Designing a nanobody against a ubiquitin-like domain

The target is a ubiquitin-like domain-containing protein from Neognathae, the group that includes most living birds, and the sequence may be a single domain of it. The binding site spans several beta strands and their neighbouring loops, mixing hydrophobic, polar and positively charged side chains.

Target sequence: MQFNVFIKTLFGKTFVIPVSLDTSVRELKAKLNAQDPSLLPEMGRLIYGSKQLEDDQTLRYYRVKPESSLYHLRRCK

The binder is a nanobody of 118 residues, numbered sequentially along the chain rather than by an antibody scheme.

Starting sequence: QVQLVQSGGGLVQAGGSLRLSCAASVRISSISLMGWYRQAPGKQRELVADIFSSGTTNYADSGKGRFTISRDNAKNTVYLQMNRLKPEDTAVYYCHALSLGGPDLNAWGQGTQVTVSS

The predicted pose of the binder on its target:
């Protein structure tokens, strides 16, 4: 049920975050912010494969695999 | 390794235009996301715009309405058209390529100076 994903930044930092397939993207951003307060949820985007993940969708929706990597990028407002 | 070779840039008067180019050593259709970042003296590198292989674009607020990112698969090049330039657009501009789900790619171009005089 629970597994890890790796959130990478463009500048070499990697976060290990426990999630489930029912975790929302919004919740994942909150977990990331809890590990690094400078990564404000409203200021970031998560990329999985060639898709930008939407806050209201779950990791199940994007078929996120255990132990996979996502990139954290600055949000375009 | 993937090489990103930038061209364009230079000195321009406020209100003017420039087009930046970034040619990749691999097919850009196989790269998940390409984009442009900029770094002004004493500031962190910030996103300007990016474009997914699908053609979906995103723009930072600072250049929204003035900047256009585009891609040309035949020329293997991504462009940033910058119109109505302002002195605050002065920075080094970097091309960036990101891929996941094959060999991971996180590559940067060499940088090009854009200077906007008032």
């Amino acid at each position: 049920m629970q597994f890890n994903v790796f959130i990478k930044t463009l500048f070499g930092k990697t976060f290990v975050i426990p999630v489930s397939l029912d975790t929302s993207v919004r919740e994942l951003k909150a977990k990331l912010n809890a590990q690094d307060p400078s990564l404000l949820p409203e200021m970031g985007r998560l990329i999985y494969g060639s898709k930008q993940l939407e806050d209201d969708q779950t990791l199940r929706y994007y078929r996120v695999k255990p132990e996979s990597s996502l990139y954290h990028l600055r949000r375009c407002k | 390794q993937v090489q990103l070779v930038q061209s364009g840039g230079g000195l321009v008067q406020a209100g003017g235009s420039l087009r930046l180019s970034c040619a990749a050593s691999v097919r850009i259709s196989s790269i998940s996301l390409m984009g442009w970042y900029r770094q002004a003296p004493g500031k962190q590198r910030e996103l300007v715009a990016d474009i997914f292989s699908s053609g979906t674009t995103n723009y930072a607020d600072s250049g929204k309405g003035r900047f256009t990112i585009s891609r040309d698969n035949a020329k293997n090049t991504v462009y940033l058209q910058m119109n109505r330039l302002k002195p605050e657009d002065t920075a080094v501009y970097y091309c960036h390529a990101l891929s996941l789900g094959g060999p991971d790619l996180n590559a940067w171009g060499q940088g090009t100076q854009v200077t906007v005089s008032s």

In the starting model, binder D50 and D104 form salt bridges with target R45 and K8. The nanobody's CDR3 loop lies over target Y71 and L73, while binder Y37, H96 and W108 gather around target L10. Binder L47 and D61 meet target C76 and K77, respectively.

All structures and binding outcomes here come from computation, not experiment. Each variant is made by mutating the incumbent, the best design so far, and is compared with it. Its mutations carry forward only if predicted binding improves.

Variant 1. What happens with L33R/Y59S, in CDR1 and CDR2? Prediction: binding is reduced. Binder L33 only grazes target L73, as binder Y59 does target C76, yet the variant cannot be placed reliably on the target. Arginine may bring unwelcome charge near target R45, but the mutations are not tested separately. The starting design stays.

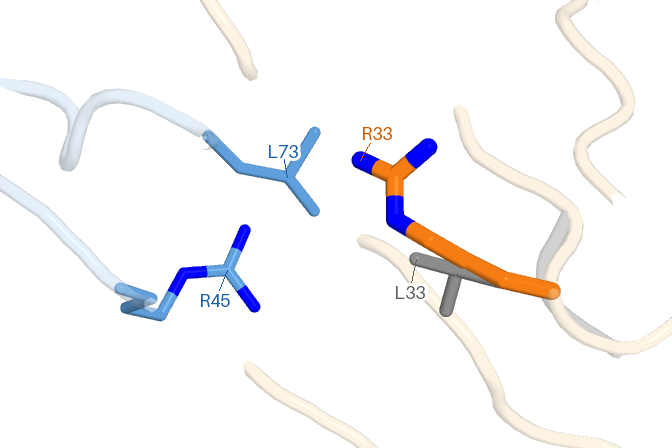
L33R beside target R45 and L73, with the old side chain gray, the new one orange and target residues blue. Each close-up shows one of several predicted models, with close polar atoms joined by dashes; only those that persist from model to model count as bonds in the text.

Variant 2. How does L98Y in CDR3 fare? Prediction: binding is greatly reduced. The binder's leucine nestles against target Y71 and L73, whereas the tyrosine variant has no dependable pose. A longer, rigid ring with a polar tip probably fits this hydrophobic patch poorly. L98 is kept.

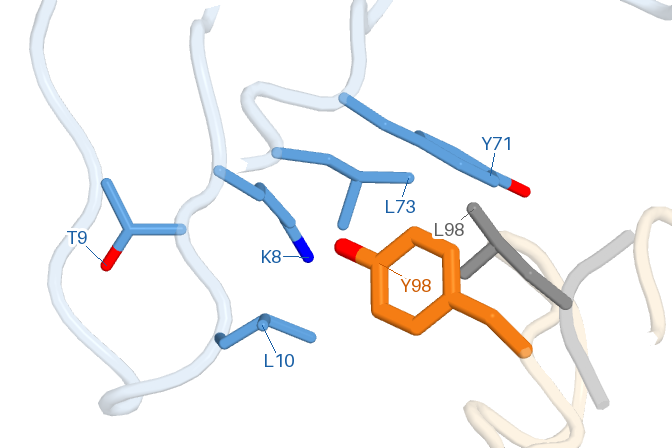
L98Y with target K8, T9, L10, Y71 and L73.

Variant 3. What does N106F in CDR3 do? Prediction: it reduces binding. Binder N106 hydrogen-bonds to the backbone of target L10, which a phenylalanine side chain cannot do. The variant's placement is uncertain, but losing that bond is a plausible cause. The asparagine stays.

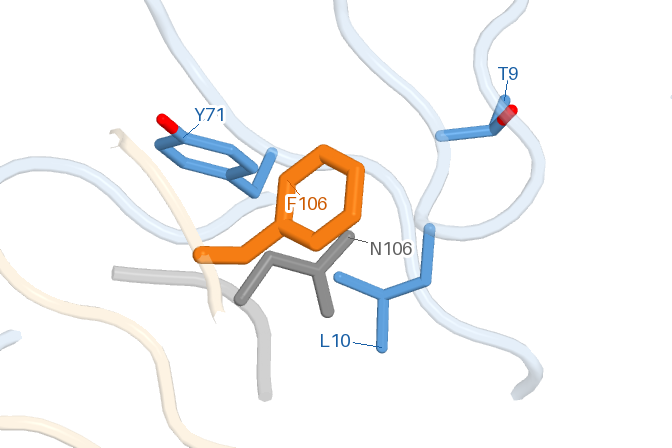
N106F near target T9, L10 and Y71.

Variant 4. What follows from F52W/L98Q, in CDR2 and CDR3? Prediction: a large reduction in binding. Binder F52 rests against target I47, S50, K51 and Q52, and binder L98 against target Y71 and L73. No trustworthy pose emerges for the variant. Tryptophan may crowd the first patch, or glutamine may be too polar for the second. Neither is retained.

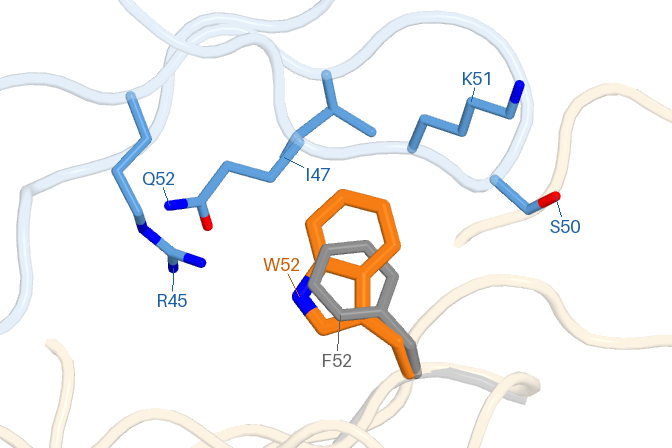
F52W with target R45, I47, S50, K51 and Q52, the variant laid onto the earlier design's pose.

Variant 5. What is the effect of Y59D in CDR2? Prediction: binding is essentially unchanged. Both the tyrosine and the aspartate merely brush target C76. Trading a ring for a negative charge seems to matter little at so marginal a contact, and the incumbent stands.

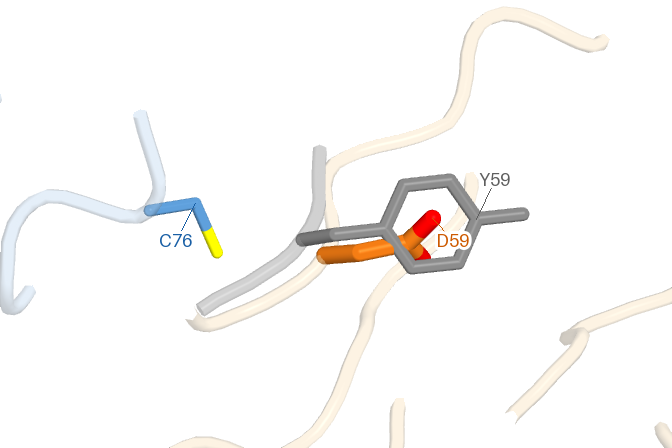
Y59D beside target C76.

Variant 6. And Y59V, at the same position? Prediction: binding is about the same. Valine makes no persistent contact, giving up the tyrosine's faint touch on target C76. With aromatic, acidic and aliphatic residues faring alike, binder position 59 appears to contribute little. Y59 remains.

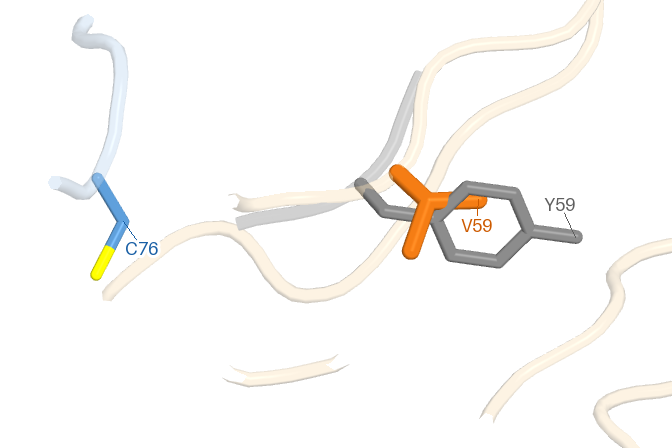
Y59V beside target C76.

Variant 7. How does D50Y/N106P, in CDR2 and CDR3, compare? Prediction: binding is sharply reduced. Tyrosine cannot reproduce binder D50's salt bridge to target R45, and proline lacks the side-chain amide that binder N106 offers the backbone of target L10. The binding mode becomes uncertain, and either change could be responsible. Both are discarded.

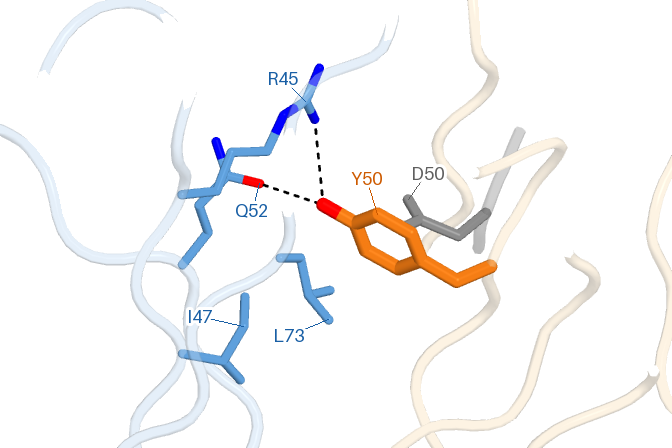
D50Y among target R45, I47, Q52 and L73.

Variant 8. What comes of F52Y/L100Y, in CDR2 and CDR3? Prediction: binding is strongly reduced. Binder F52 lies along target I47 and S50 through Q52, and binder L100 against target L70 and Y71. The variant gives no reliable complex. Either the added hydroxyl at 52 or the ring at 100 may be hard to accommodate. The incumbent is kept.

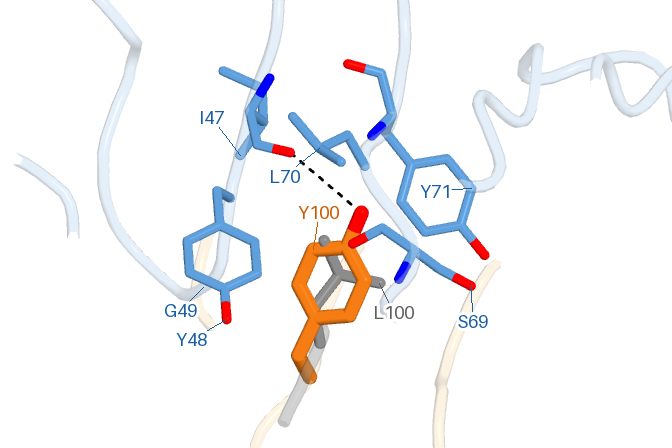
L100Y with target I47, Y48, G49, S69, L70 and Y71.

Variant 9. What about L33T/S53G, in CDR1 and CDR2? Prediction: reduced binding. Binder L33 and S53 make only glancing contact with target L73 and S50, and the variant cannot be positioned with confidence. Such light contacts do not explain the loss, though altered loop shape might. Neither mutation carries forward.

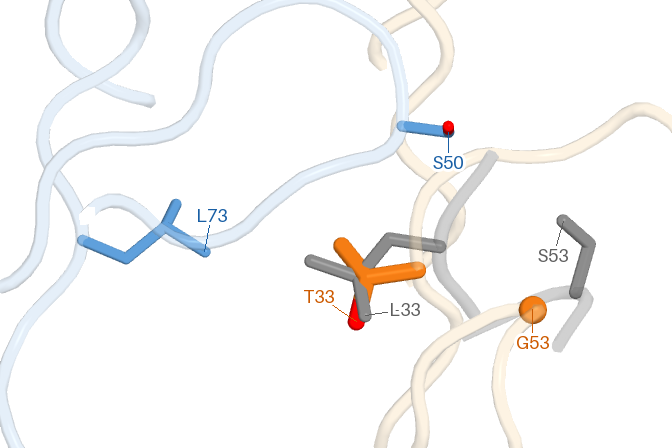
L33T/S53G near target S50 and L73.

Variant 10. How does the binder respond to D50S/H96A, in CDR2 and CDR3? Prediction: binding is greatly reduced. Serine removes the charge that pairs with target R45, and alanine removes the ring that leans on target L10. No credible pose remains to show which loss matters more. Binder D50 and H96 stay.

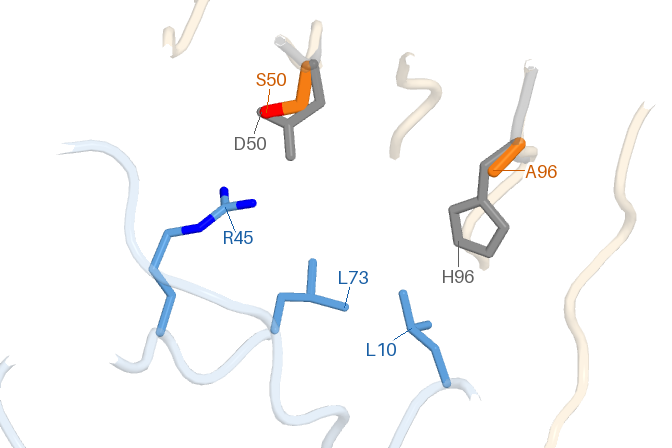
D50S/H96A with target L10, R45 and L73, the variant laid onto the earlier design's pose.

Variant 11. What happens with S53A/L98Y, in CDR2 and CDR3? Prediction: binding is again much reduced. Binder S53 only skims target S50, while binder L98 sits against target Y71 and L73. The variant's pose is unresolved. Since L98Y alone causes a large loss in variant 2, it is enough to account for this one. The pair is dropped.

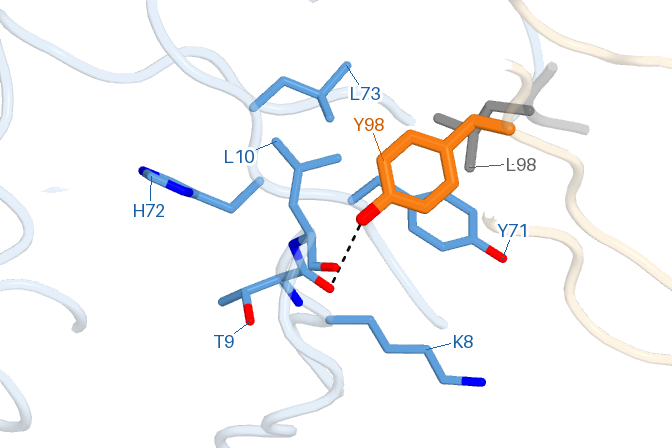
L98Y with target K8, T9, L10, Y71, H72 and L73.

Variant 12. What does S99G/L100V do in CDR3? Prediction: binding is effectively unchanged. Neither serine nor glycine at binder position 99 holds a lasting contact. At 100, leucine touches target L70 and Y71, while valine touches target G49 and Y71. A smaller side chain thus seems tolerable here, but the starting design remains the incumbent.

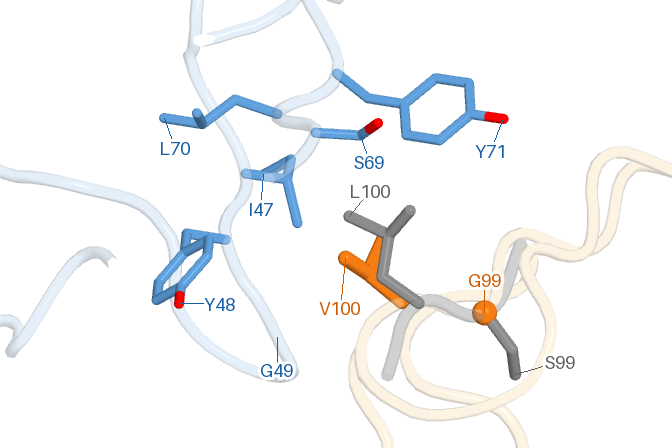
S99G/L100V with target I47, Y48, G49, S69, L70 and Y71.

Variant 13. How does D50E/G101N, in CDR2 and CDR3, fare? Prediction: binding is improved. Glutamate preserves the salt bridge with target R45 on a longer side chain. Binder N101 hydrogen-bonds to target S50, where glycine has no consistent contact. The extra reach, the new bond or both may help. This variant becomes the incumbent.

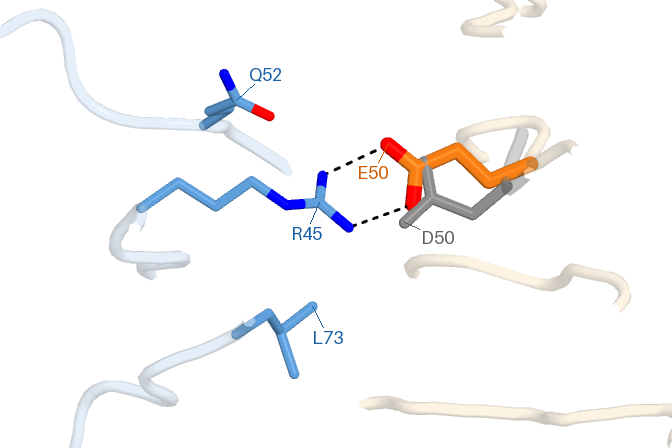
D50E with target R45, Q52 and L73.

Variant 14. What is the effect of L100S in CDR3? Prediction: it improves binding. The leucine lies against target S69, L70 and Y71. Serine keeps the Y71 contact and hydrogen-bonds to the backbone of target I47 and G49, suggesting that a small polar group suits the exposed backbone here. Elsewhere, binder N106 gains contact with target Y71 and binder W108 regains target L10, while binder N101 loses its bond to target S50. L100S carries forward.

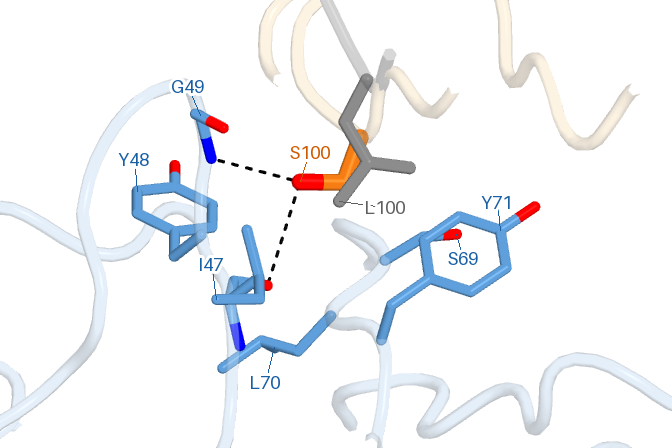
L100S among target I47, Y48, G49, S69, L70 and Y71.

Variant 15. What follows from E50R/F52I in CDR2? Prediction: binding is heavily reduced. Arginine replaces the acidic partner of target R45 with a like charge, and isoleucine removes the ring that covers target I47 and S50. Repulsion is a natural suspect, but the mutations come together and the variant has no reliable pose. The incumbent stands.

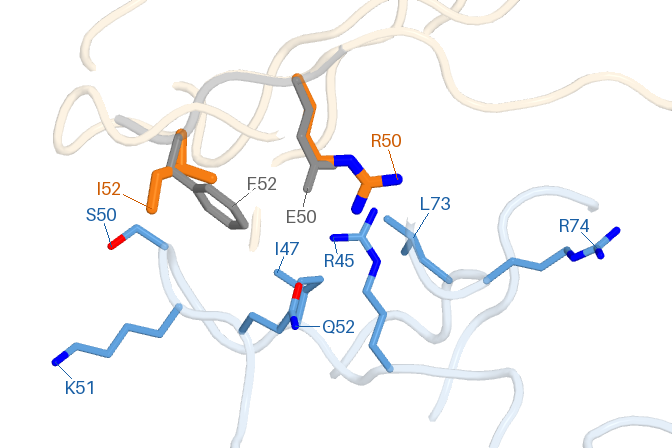
E50R/F52I with target R45, I47, S50, K51, Q52, L73 and R74, the variant laid onto the earlier design's pose.

Variant 16. How does D104E/L105I in CDR3 compare? Prediction: binding is improved. The glutamate retains the salt bridge to target K8 and also reaches target Y71, resting against it and forming a hydrogen bond. Binder position 105 only grazes Y71 with either residue. Meanwhile, binder L98 picks up target L10, and binder N101 trades contact with target G49 for a hydrogen bond to the backbone of target S69. The longer acid is a plausible explanation, though it is not tested alone. Both mutations are adopted.

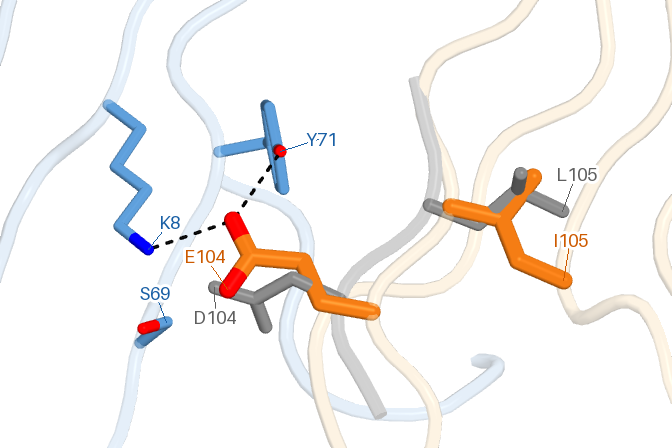
D104E/L105I with target K8, S69 and Y71.

Variant 17. What comes of S100H/N101R in CDR3? Prediction: a large reduction in binding. Histidine touches target Y48 and Y71 but lacks the serine's hydrogen bond to the backbone of target G49. Arginine gives up the asparagine's bond to the backbone of target S69 and finds no stable partner. Binder S32 also loses its bond to target G49, and binder N106 its contact with target Y71, although binder N58 gains target C76. The larger side chains appear to disrupt a close polar fit, and neither is kept.

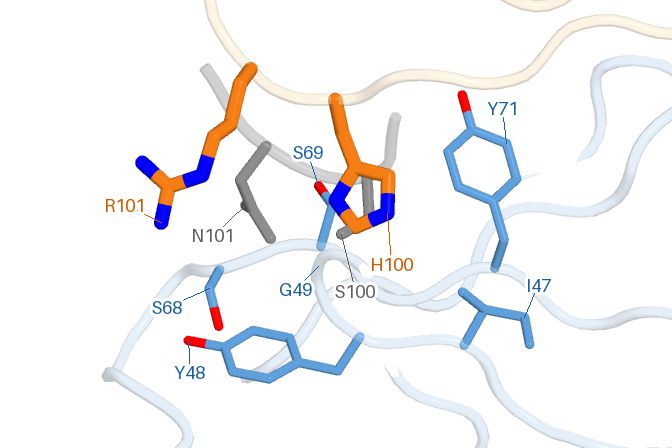
S100H/N101R with target I47, Y48, G49, S68, S69 and Y71.

Variant 18. What does S32Q/N58D, in CDR1 and CDR2, do? Prediction: binding is reduced. Binder S32 hydrogen-bonds to the backbone of target G49 and touches target S50, whereas glutamine simply rests against G49. At binder position 58, faint contacts with target R45, Q52 and C76 give way to a firmer one with C76 alone. Binder N106 also loses its packing against target L10. The losses may outweigh that gain, and the incumbent stays.

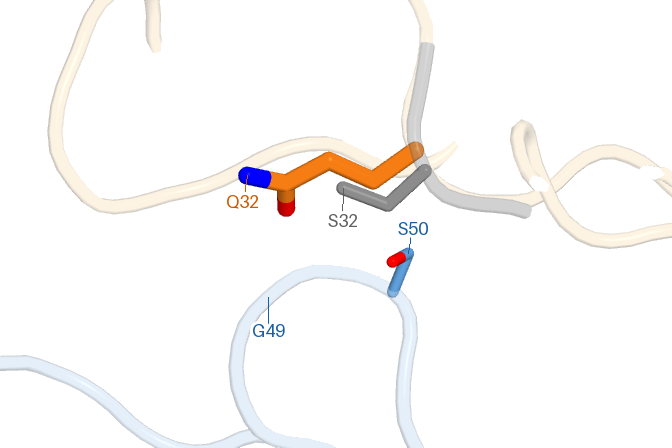
S32Q beside target G49 and S50.

Variant 19. What happens with S99Y/G102N in CDR3? Prediction: binding is greatly improved. The serine only brushes target Y71, but tyrosine settles against target G49 and S50, where the lack of bulky side chains may leave room for a ring. Binder position 102 has no regular contact before or after. Nearby, the backbone of binder I31 and binder S53 gain hydrogen bonds to target S50. Binder S32 loses its bond to target G49, and binder F52 shifts from target I47 and S50 to Q52. Y99 is the more visible contributor, but N102 could influence loop shape. Both are retained.

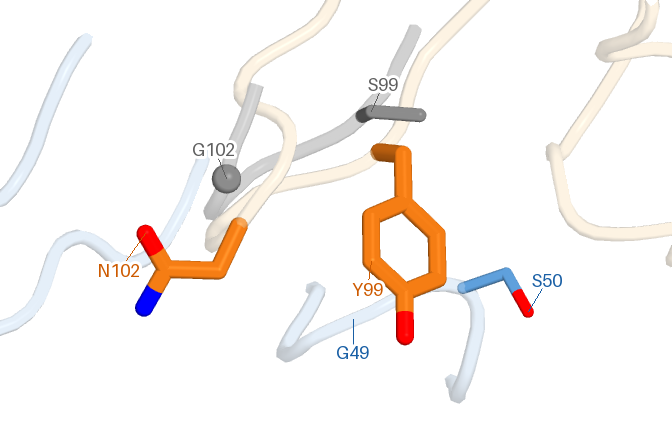
S99Y/G102N with target G49 and S50.

The best design overall is variant 19, which carries D50E/S99Y/L100S/G101N/G102N/D104E/L105I. Its predicted binding is greatly improved over the start, and its interface is modelled with confidence.

Final sequence: QVQLVQSGGGLVQAGGSLRLSCAASVRISSISLMGWYRQAPGKQRELVAEIFSSGTTNYADSGKGRFTISRDNAKNTVYLQMNRLKPEDTAVYYCHALYSNNPEINAWGQGTQVTVSS

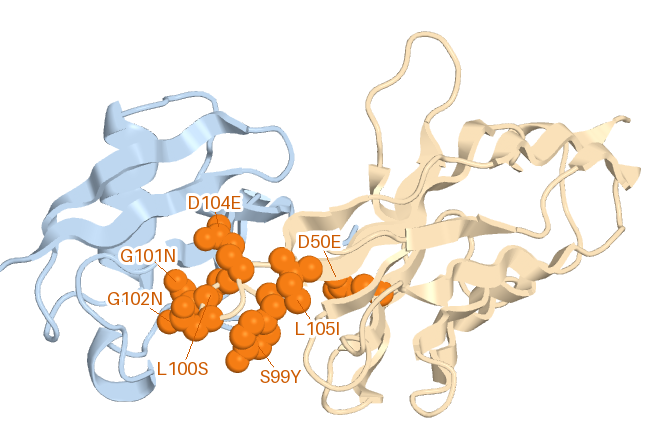
The whole final complex, with the target pale blue, the binder pale orange and side chains that differ from the start as orange spheres.

What does this target want from a binder? The predictions favor a hydrophobic centre flanked by acids. Leucine at binder position 98 meets target L10, I47, Y71 and L73, while binder Y37, H96 and W108 surround target L10 and binder N106 bonds to its backbone. Glutamates at binder positions 50 and 104 pair with target R45 and K8, the latter glutamate also reaching target Y71. At the edge, binder L47, N58 and D61 hold target C76 and K77.

Along the target's Y48 to S50 loop and around its S69, the predictions favor compact hydrogen-bonding residues, serine at binder position 100 and asparagine at 101, with tyrosine at 99 covering the loop. Of these preferred mutations, only L100S is tested alone.

The predictions argue against tyrosine at binder position 98 and phenylalanine at 106. With less certainty, because the mutations come in pairs, they also disfavor losing the acid at 50, placing bulky residues at 100 and 101, and replacing binder S32, L33, F52 or H96. Binder position 59 tolerates both aspartate and valine, with no predicted gain from either.